Student: How can a nanobody grip a helical surface where oily side chains lie among acidic ones? The target is the flagellar secretion chaperone FliS from Parasphingorhabdus.

Target sequence: MPALSYTNKASLYQNVGRESHVAGASPHQLIDILFDELMLKLDQVIRFYNAGELGRALESRAKALSILSGLQVSLDHDNGGELAAALMEIYSEAARRINQSPSEKLPEQIESAQVIIGEIASAWKAIG

Starting nanobody: DVQLVESGGGSVQAGGSLRLSCAASGRTSSTLMMAWFRQAPGKEREFVVAILTRSGFASYADSVKGRFTISVDNAKDTVYLQMNSLKPEDTAVYYCAALEAGRGGFGYTEYWGLGTQVTVSS

This is the structural model for those sequences.
Amino acid sequence: MPALSYTNKASLYQNVGRESHVAGASPHQLIDILFDELMLKLDQVIRFYNAGELGRALESRAKALSILSGLQVSLDHDNGGELAAALMEIYSEAARRINQSPSEKLPEQIESAQVIIGEIASAWKAIG
Amino acid sequence: DVQLVESGGGSVQAGGSLRLSCAASGRTSSTLMMAWFRQAPGKEREFVVAILTRSGFASYADSVKGRFTISVDNAKDTVYLQMNSLKPEDTAVYYCAALEAGRGGFGYTEYWGLGTQVTVSS
Repeated sequence: MPALSYTNKASLYQNVGRESHVAGASPHQLIDILFDELMLKLDQVIRFYNAGELGRALESRAKALSILSGLQVSLDHDNGGELAAALMEIYSEAARRINQSPSEKLPEQIESAQVIIGEIASAWKAIG
Repeated sequence: DVQLVESGGGSVQAGGSLRLSCAASGRTSSTLMMAWFRQAPGKEREFVVAILTRSGFASYADSVKGRFTISVDNAKDTVYLQMNSLKPEDTAVYYCAALEAGRGGFGYTEYWGLGTQVTVSS
């Protein structure tokens, strides 16, 4: 897949830019914004669920999964080589934890995914 | 730069165990992930396991789950791979790898060791 062409990546970046007031952001800054938005949506899942607002919790979950999918598509397999596949598997595990069937354990499921995503996001911010 | 030196390879009988080490120097706070890959003769190099160095969260290939365990000693900058219940199909050169985040726009930098041979005889 070509990086940064008019693909799923381009659509995701445009959507995040409009939602996050990003003008002129570098590629690094765009990824950082995606991580911030993902963590925000995951927090919203937990808050809406605890408030008894399951419909809103599931809507926030869908948005979180969409952002995570965009991060997976954004991986540059041509530049990243074999370790991009390993990172893809780690993102897939985070997605699995987010997308489990709703239950009284939904907050724990989301929090466990936040541990994974937060560590990746922190490494990304340390560059910058 | 991250420099990676593997050790601990060798020959064992099926059912045996080996412990691989990967000494990593030059790691920074942007070094997100360490991994083991392996390559058998005539095959593409394949993923074995990755670990996020801060939390210790690890993701394993299905073929090694339950038999292999990865760990990190951050004080020694060393990653270990404990390999138990070894099978002849585990025979390969094992490579340690490290991923540093974000240096080239969307990119990241991969560092690789030279590999260590593991041979499992039936």

Tutor: It has to cover the hydrophobic groups without stranding a charge away from water or a polar partner. All structures and outcomes here come from prediction, not experiment. Numbering runs sequentially along each chain, not by an antibody scheme.

Student: What does L99M/F106G do in the binder's CDR3?

Tutor: The pair is expected to help. M99 meets target L83 and L87, as leucine did. Glycine gives up the ring's packing against target Y13, P27 and I31, so those contacts seem dispensable. Either change could be responsible, and both enter the parent sequence.

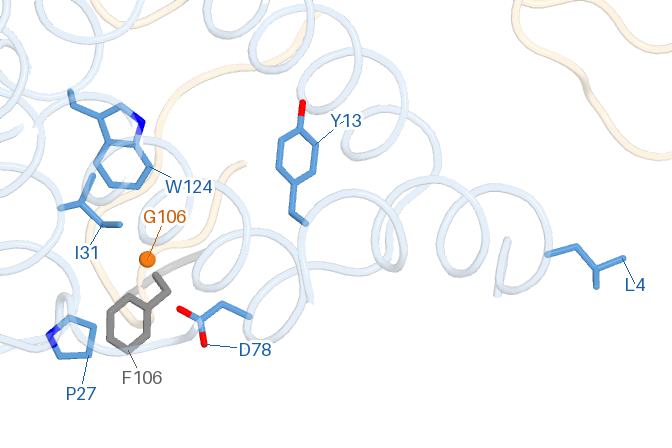
F106G near target Y13, P27 and I31, with the old side chain gray, the new one orange and target residues blue. These views use one predicted model apiece and draw its polar contacts as dashes; the text goes by what most predictions agree on, which may be fewer bonds.

Student: And S30R in CDR1?

Tutor: It is expected to make little difference. Serine only grazes target A123, A126 and I127, and arginine grazes two of them, finding no charged partner. The parent keeps serine.

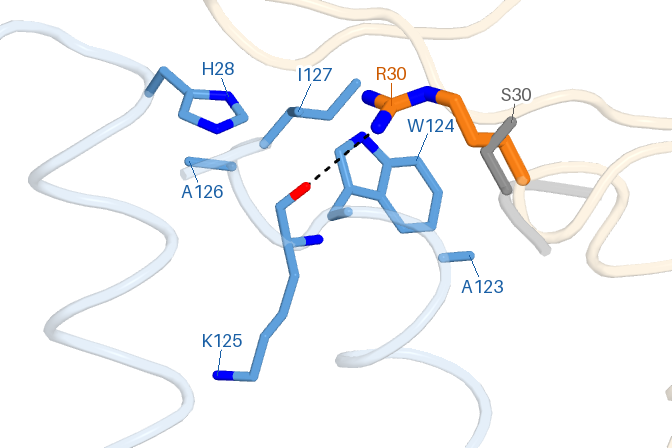
S30R near target A123, A126 and I127.

Student: What about M33L, also in CDR1?

Tutor: That is expected to help. Methionine touches target L83, A86 and L87, whereas leucine trades L83 for I90. Its shorter, branched side chain may fit this hydrophobic patch more snugly. Binder L32 also gains target W124. M33L joins the parent sequence.

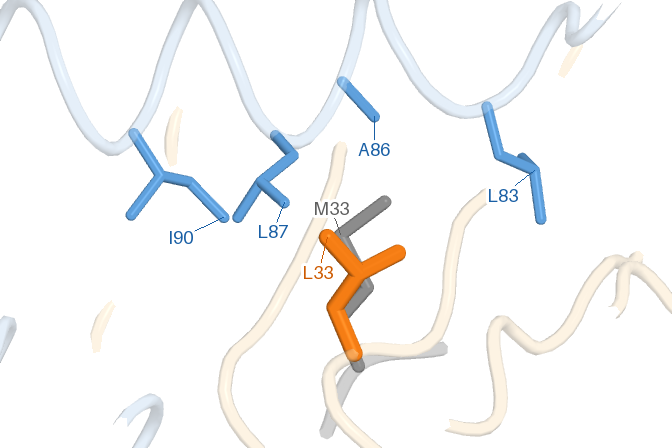
M33L among target L83, A86, L87 and I90.

Student: How does S29F/F57Y fare?

Tutor: The variant is expected to hurt, so it is dropped. F29 in CDR1 rests on target A126, which serine only brushed. In CDR2, Y57 keeps phenylalanine's contacts with target I90, E93 and I116 but loses R97. This pairing cannot say which change is costly.

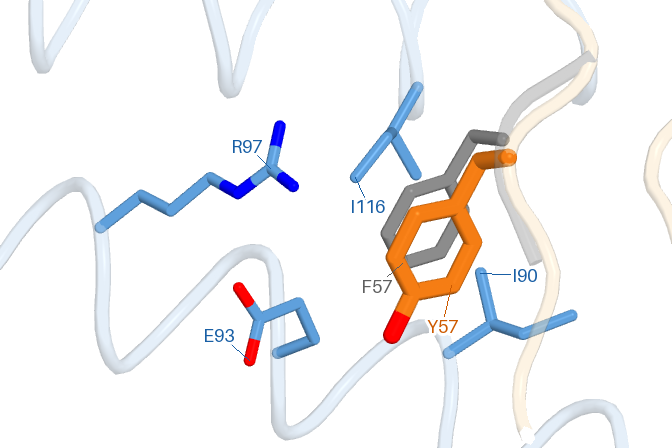
F57Y beside target I90, E93, R97 and I116.

Student: Suppose the changes are F57Y/A101V?

Tutor: They are expected to hurt. Y57 again lacks target R97. In CDR3, valine keeps alanine's contact with target W124 but exchanges I127 for A123, while binder L33 slips off target A86 and I90. Neither change is kept.

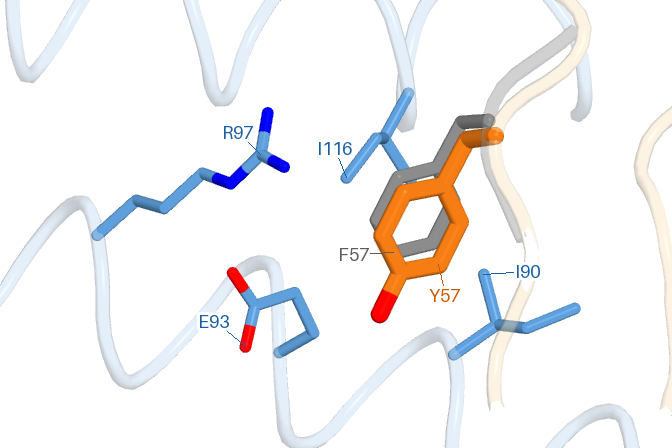
F57Y with target I90, E93, R97 and I116.

Student: And R54L/F57Y, both in CDR2?

Tutor: This too is expected to hurt. Leucine preserves the backbone hydrogen bond to target E119, but its side chain cannot replace arginine's hydrogen bond to target S122. Y57 loses the same contact as before, leaving two possible causes.

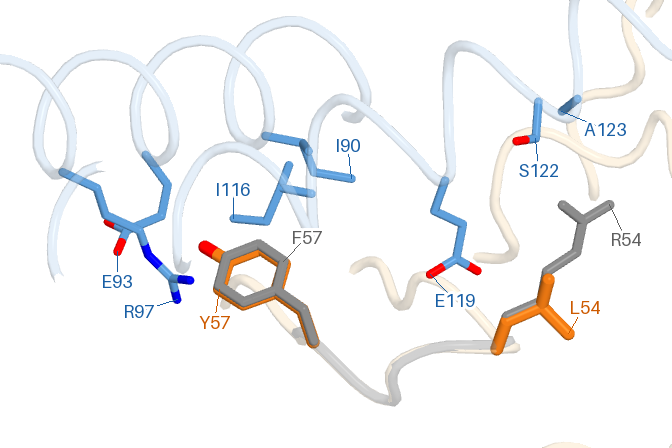
R54L and F57Y near target I90, R97, E119 and S122.

Student: What if M99L restores the original leucine?

Tutor: Reverting is expected to hurt. Methionine spans target L83 and L87, while leucine here reaches only L83. The starting leucine touched both, so that loss is an incomplete explanation. Methionine's flexible chain may simply settle better between them, and it stays in the parent.

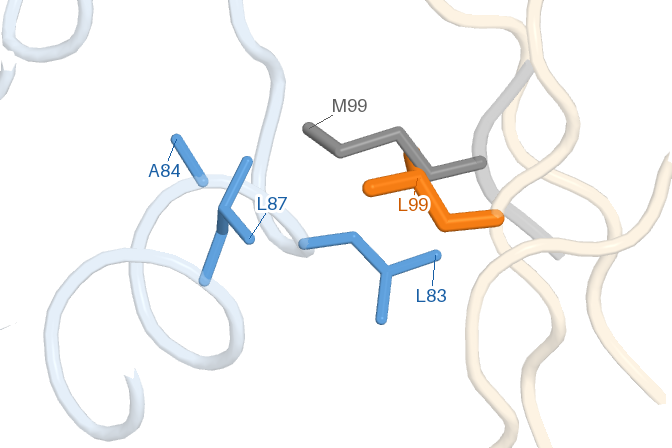
M99L beside target L83, A84 and L87.

Student: What happens with T53R/M99L?

Tutor: The combination is expected to hurt. Position 53 in CDR2 bonds to target E119 through its backbone either way, and arginine adds no salt bridge. L99 touches both target leucines this time, but binder L32 loses target W124 and binder L33 loses target I90, as with M99L alone. The cost may lie in how the neighbors pack.

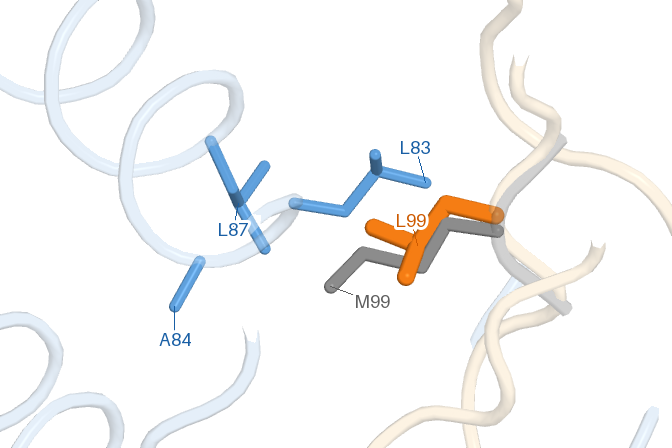
M99L facing target L83, A84 and L87.

Student: What does F57Y do by itself?

Tutor: Alone, it is expected to hurt. The ring still lies against target I90, E93 and I116, but the R97 contact goes, and framework F47 loses target E89. The added hydroxyl may be awkward to accommodate there. This could account for the earlier variants containing Y57, so their other changes remain unjudged.

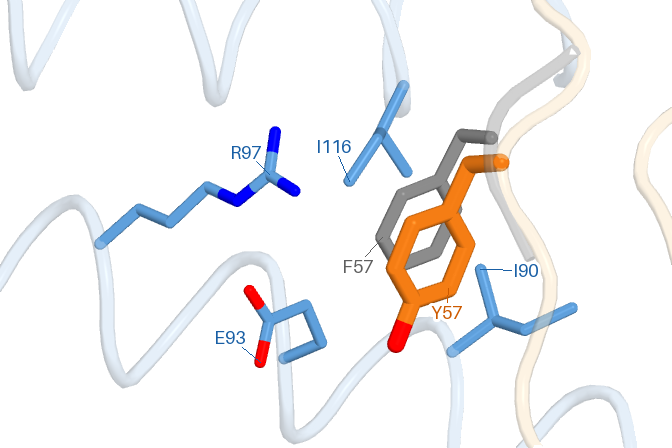
F57Y amid target I90, E93, R97 and I116.

Student: How about L32I/L52K?

Tutor: That variant is expected to hurt badly. Position 32 moves from target A123 and W124 to L87 and I120. In CDR2, L52 lies against target I90, I116, E119 and I120, and lysine loses I116 while forming a salt bridge with E119. Burying a charge among isoleucines may cost more than the bridge repays, although I32 could share the blame.

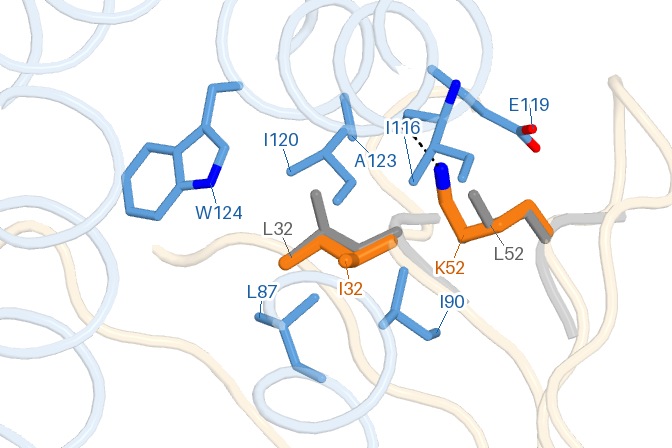
L32I and L52K near target L87, I90, I116, E119, I120 and W124.

Student: And L52F/A101L?

Tutor: These are expected to hurt severely, and the binder's pose shifts. F52 keeps target I90 and I120 and gains L87, but leaves I116 and E119. L101 touches target W124 and I127, just as alanine did. The ring may be too bulky for its space, though neither change is tested alone.

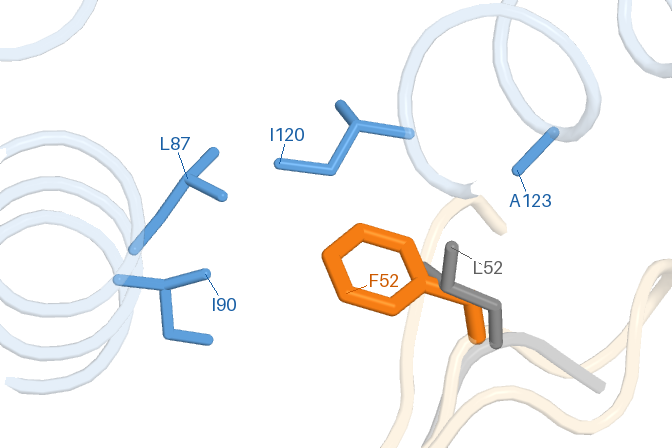
L52F near target L87, I90 and I120, with the old binder overlaid on the new pose.

Student: What comes of S29F/L32V?

Tutor: The expected effect is about neutral. F29 only skims target S122, A123 and A126, like serine. Valine holds leucine's contacts with target A123 and W124 and adds I120, suggesting that a smaller hydrophobe can serve here. The parent sequence is unchanged.

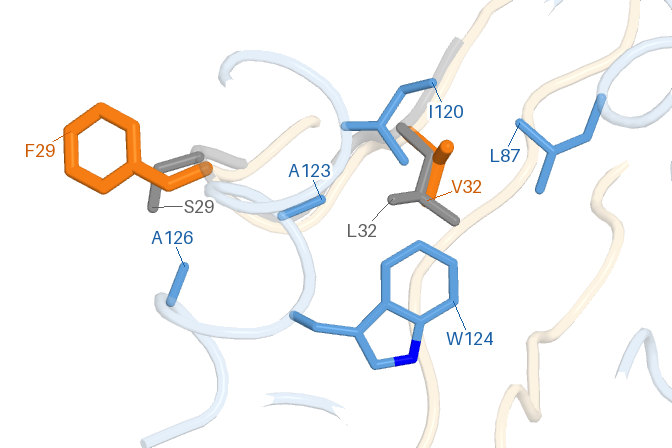
S29F and L32V near target I120, A123, W124 and A126.

Student: What about S55D/S59F in CDR2?

Tutor: Together they are expected to hurt. S55 hydrogen bonds to target E119 through both backbone and side chain. Aspartate loses those bonds and sets one negative charge beside another. F59 presses on target I90, I116 and I120, where serine made only glancing contact, and the pose moves. Repulsion is a plausible cause, but so is the new bulk.

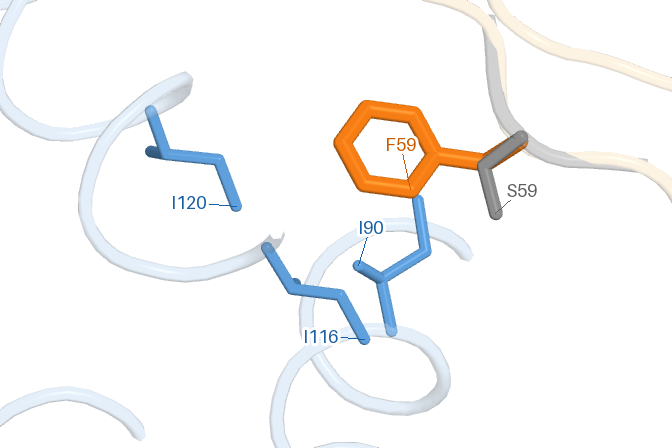
S59F near target I90, I116 and I120, with the old binder superposed on the new pose.

Student: How does S30E/A97V turn out?

Tutor: It is expected to hurt greatly. Position 30 remains peripheral, with glutamate just brushing target A126. A97 in CDR3 sits against target L83, yet valine makes no stable contact. The binder repositions, and its L33 leaves target L87 and I90. Valine's branching may crowd a tight spot, but the added negative charge could also matter.

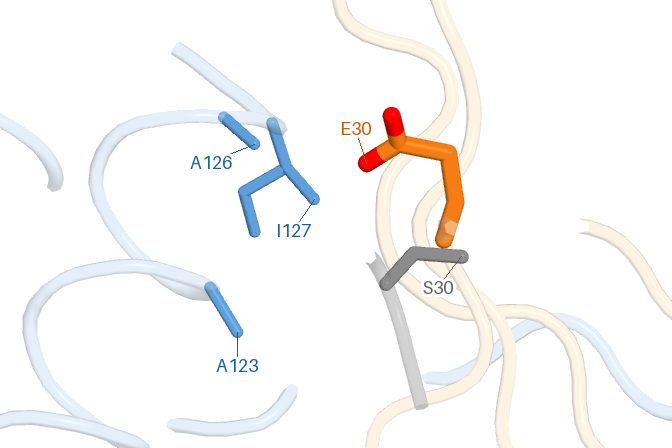
S30E near target A123, A126 and I127.

Student: And T31H/R54Y?

Tutor: The pair is expected to hurt. Histidine in CDR1 hardly reaches target A123, much like threonine. Y54 retains the backbone bond to target E119 but, like L54, loses the hydrogen bond to target S122. That hints at a role for arginine, though it is never replaced on its own.

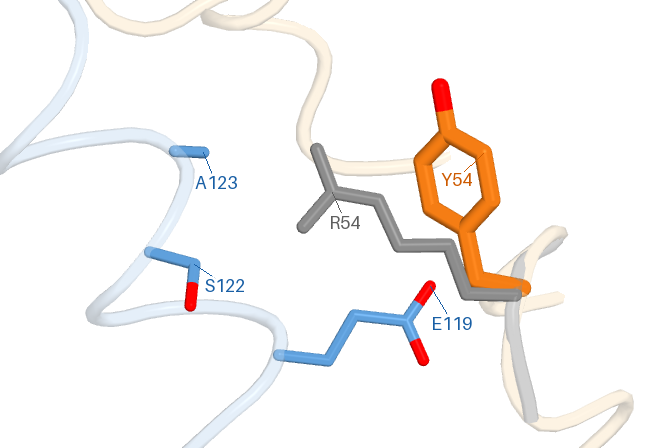
R54Y beside target E119, S122 and A123.

Student: Which design comes out best overall?

Tutor: The one carrying M33L/L99M/F106G. It is predicted to be far better than the start, with a confidently modelled interface.

Final sequence: DVQLVESGGGSVQAGGSLRLSCAASGRTSSTLLMAWFRQAPGKEREFVVAILTRSGFASYADSVKGRFTISVDNAKDTVYLQMNSLKPEDTAVYYCAAMEAGRGGGGYTEYWGLGTQVTVSS

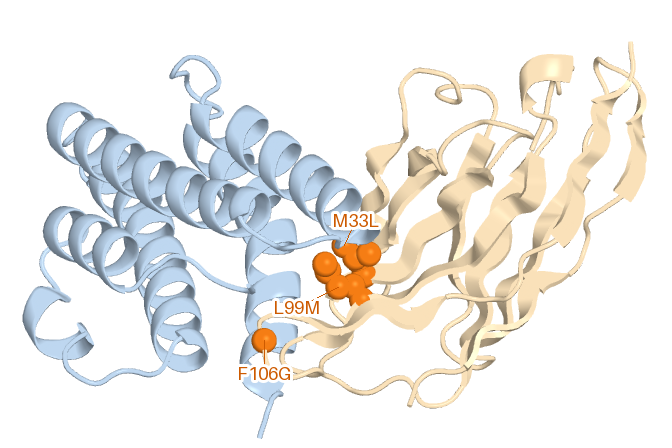
The final complex, with the target pale blue, the binder pale orange and side chains that differ from the start as orange spheres.

Student: So what does this target want from a binder?

Tutor: The predictions favor closely fitted hydrophobic side chains over target L83, L87, I90, I116 and I120. On the binder, that means leucine at 33, methionine at 99 and phenylalanine rather than tyrosine at 57, each supported by a single change. Paired changes suggest keeping L52 and small A97, with leucine or valine at 32 against target W124. Position 106 seems to need no ring, and 29 and 30 contribute little contact.

The acidic residues get polar partners in the model. Binder residues 53 to 55 hydrogen bond to target E119, and R54 also reaches target S122. Framework R45 pairs with target E82, beside packing from binder F37 and W112 and hydrogen bonds from binder E110 to the target backbone, though no variant changes those four.

With the caution due to paired changes, the predictions favor avoiding charge or an aromatic ring at 52, an acid at 55, and extra bulk at 59 or 97.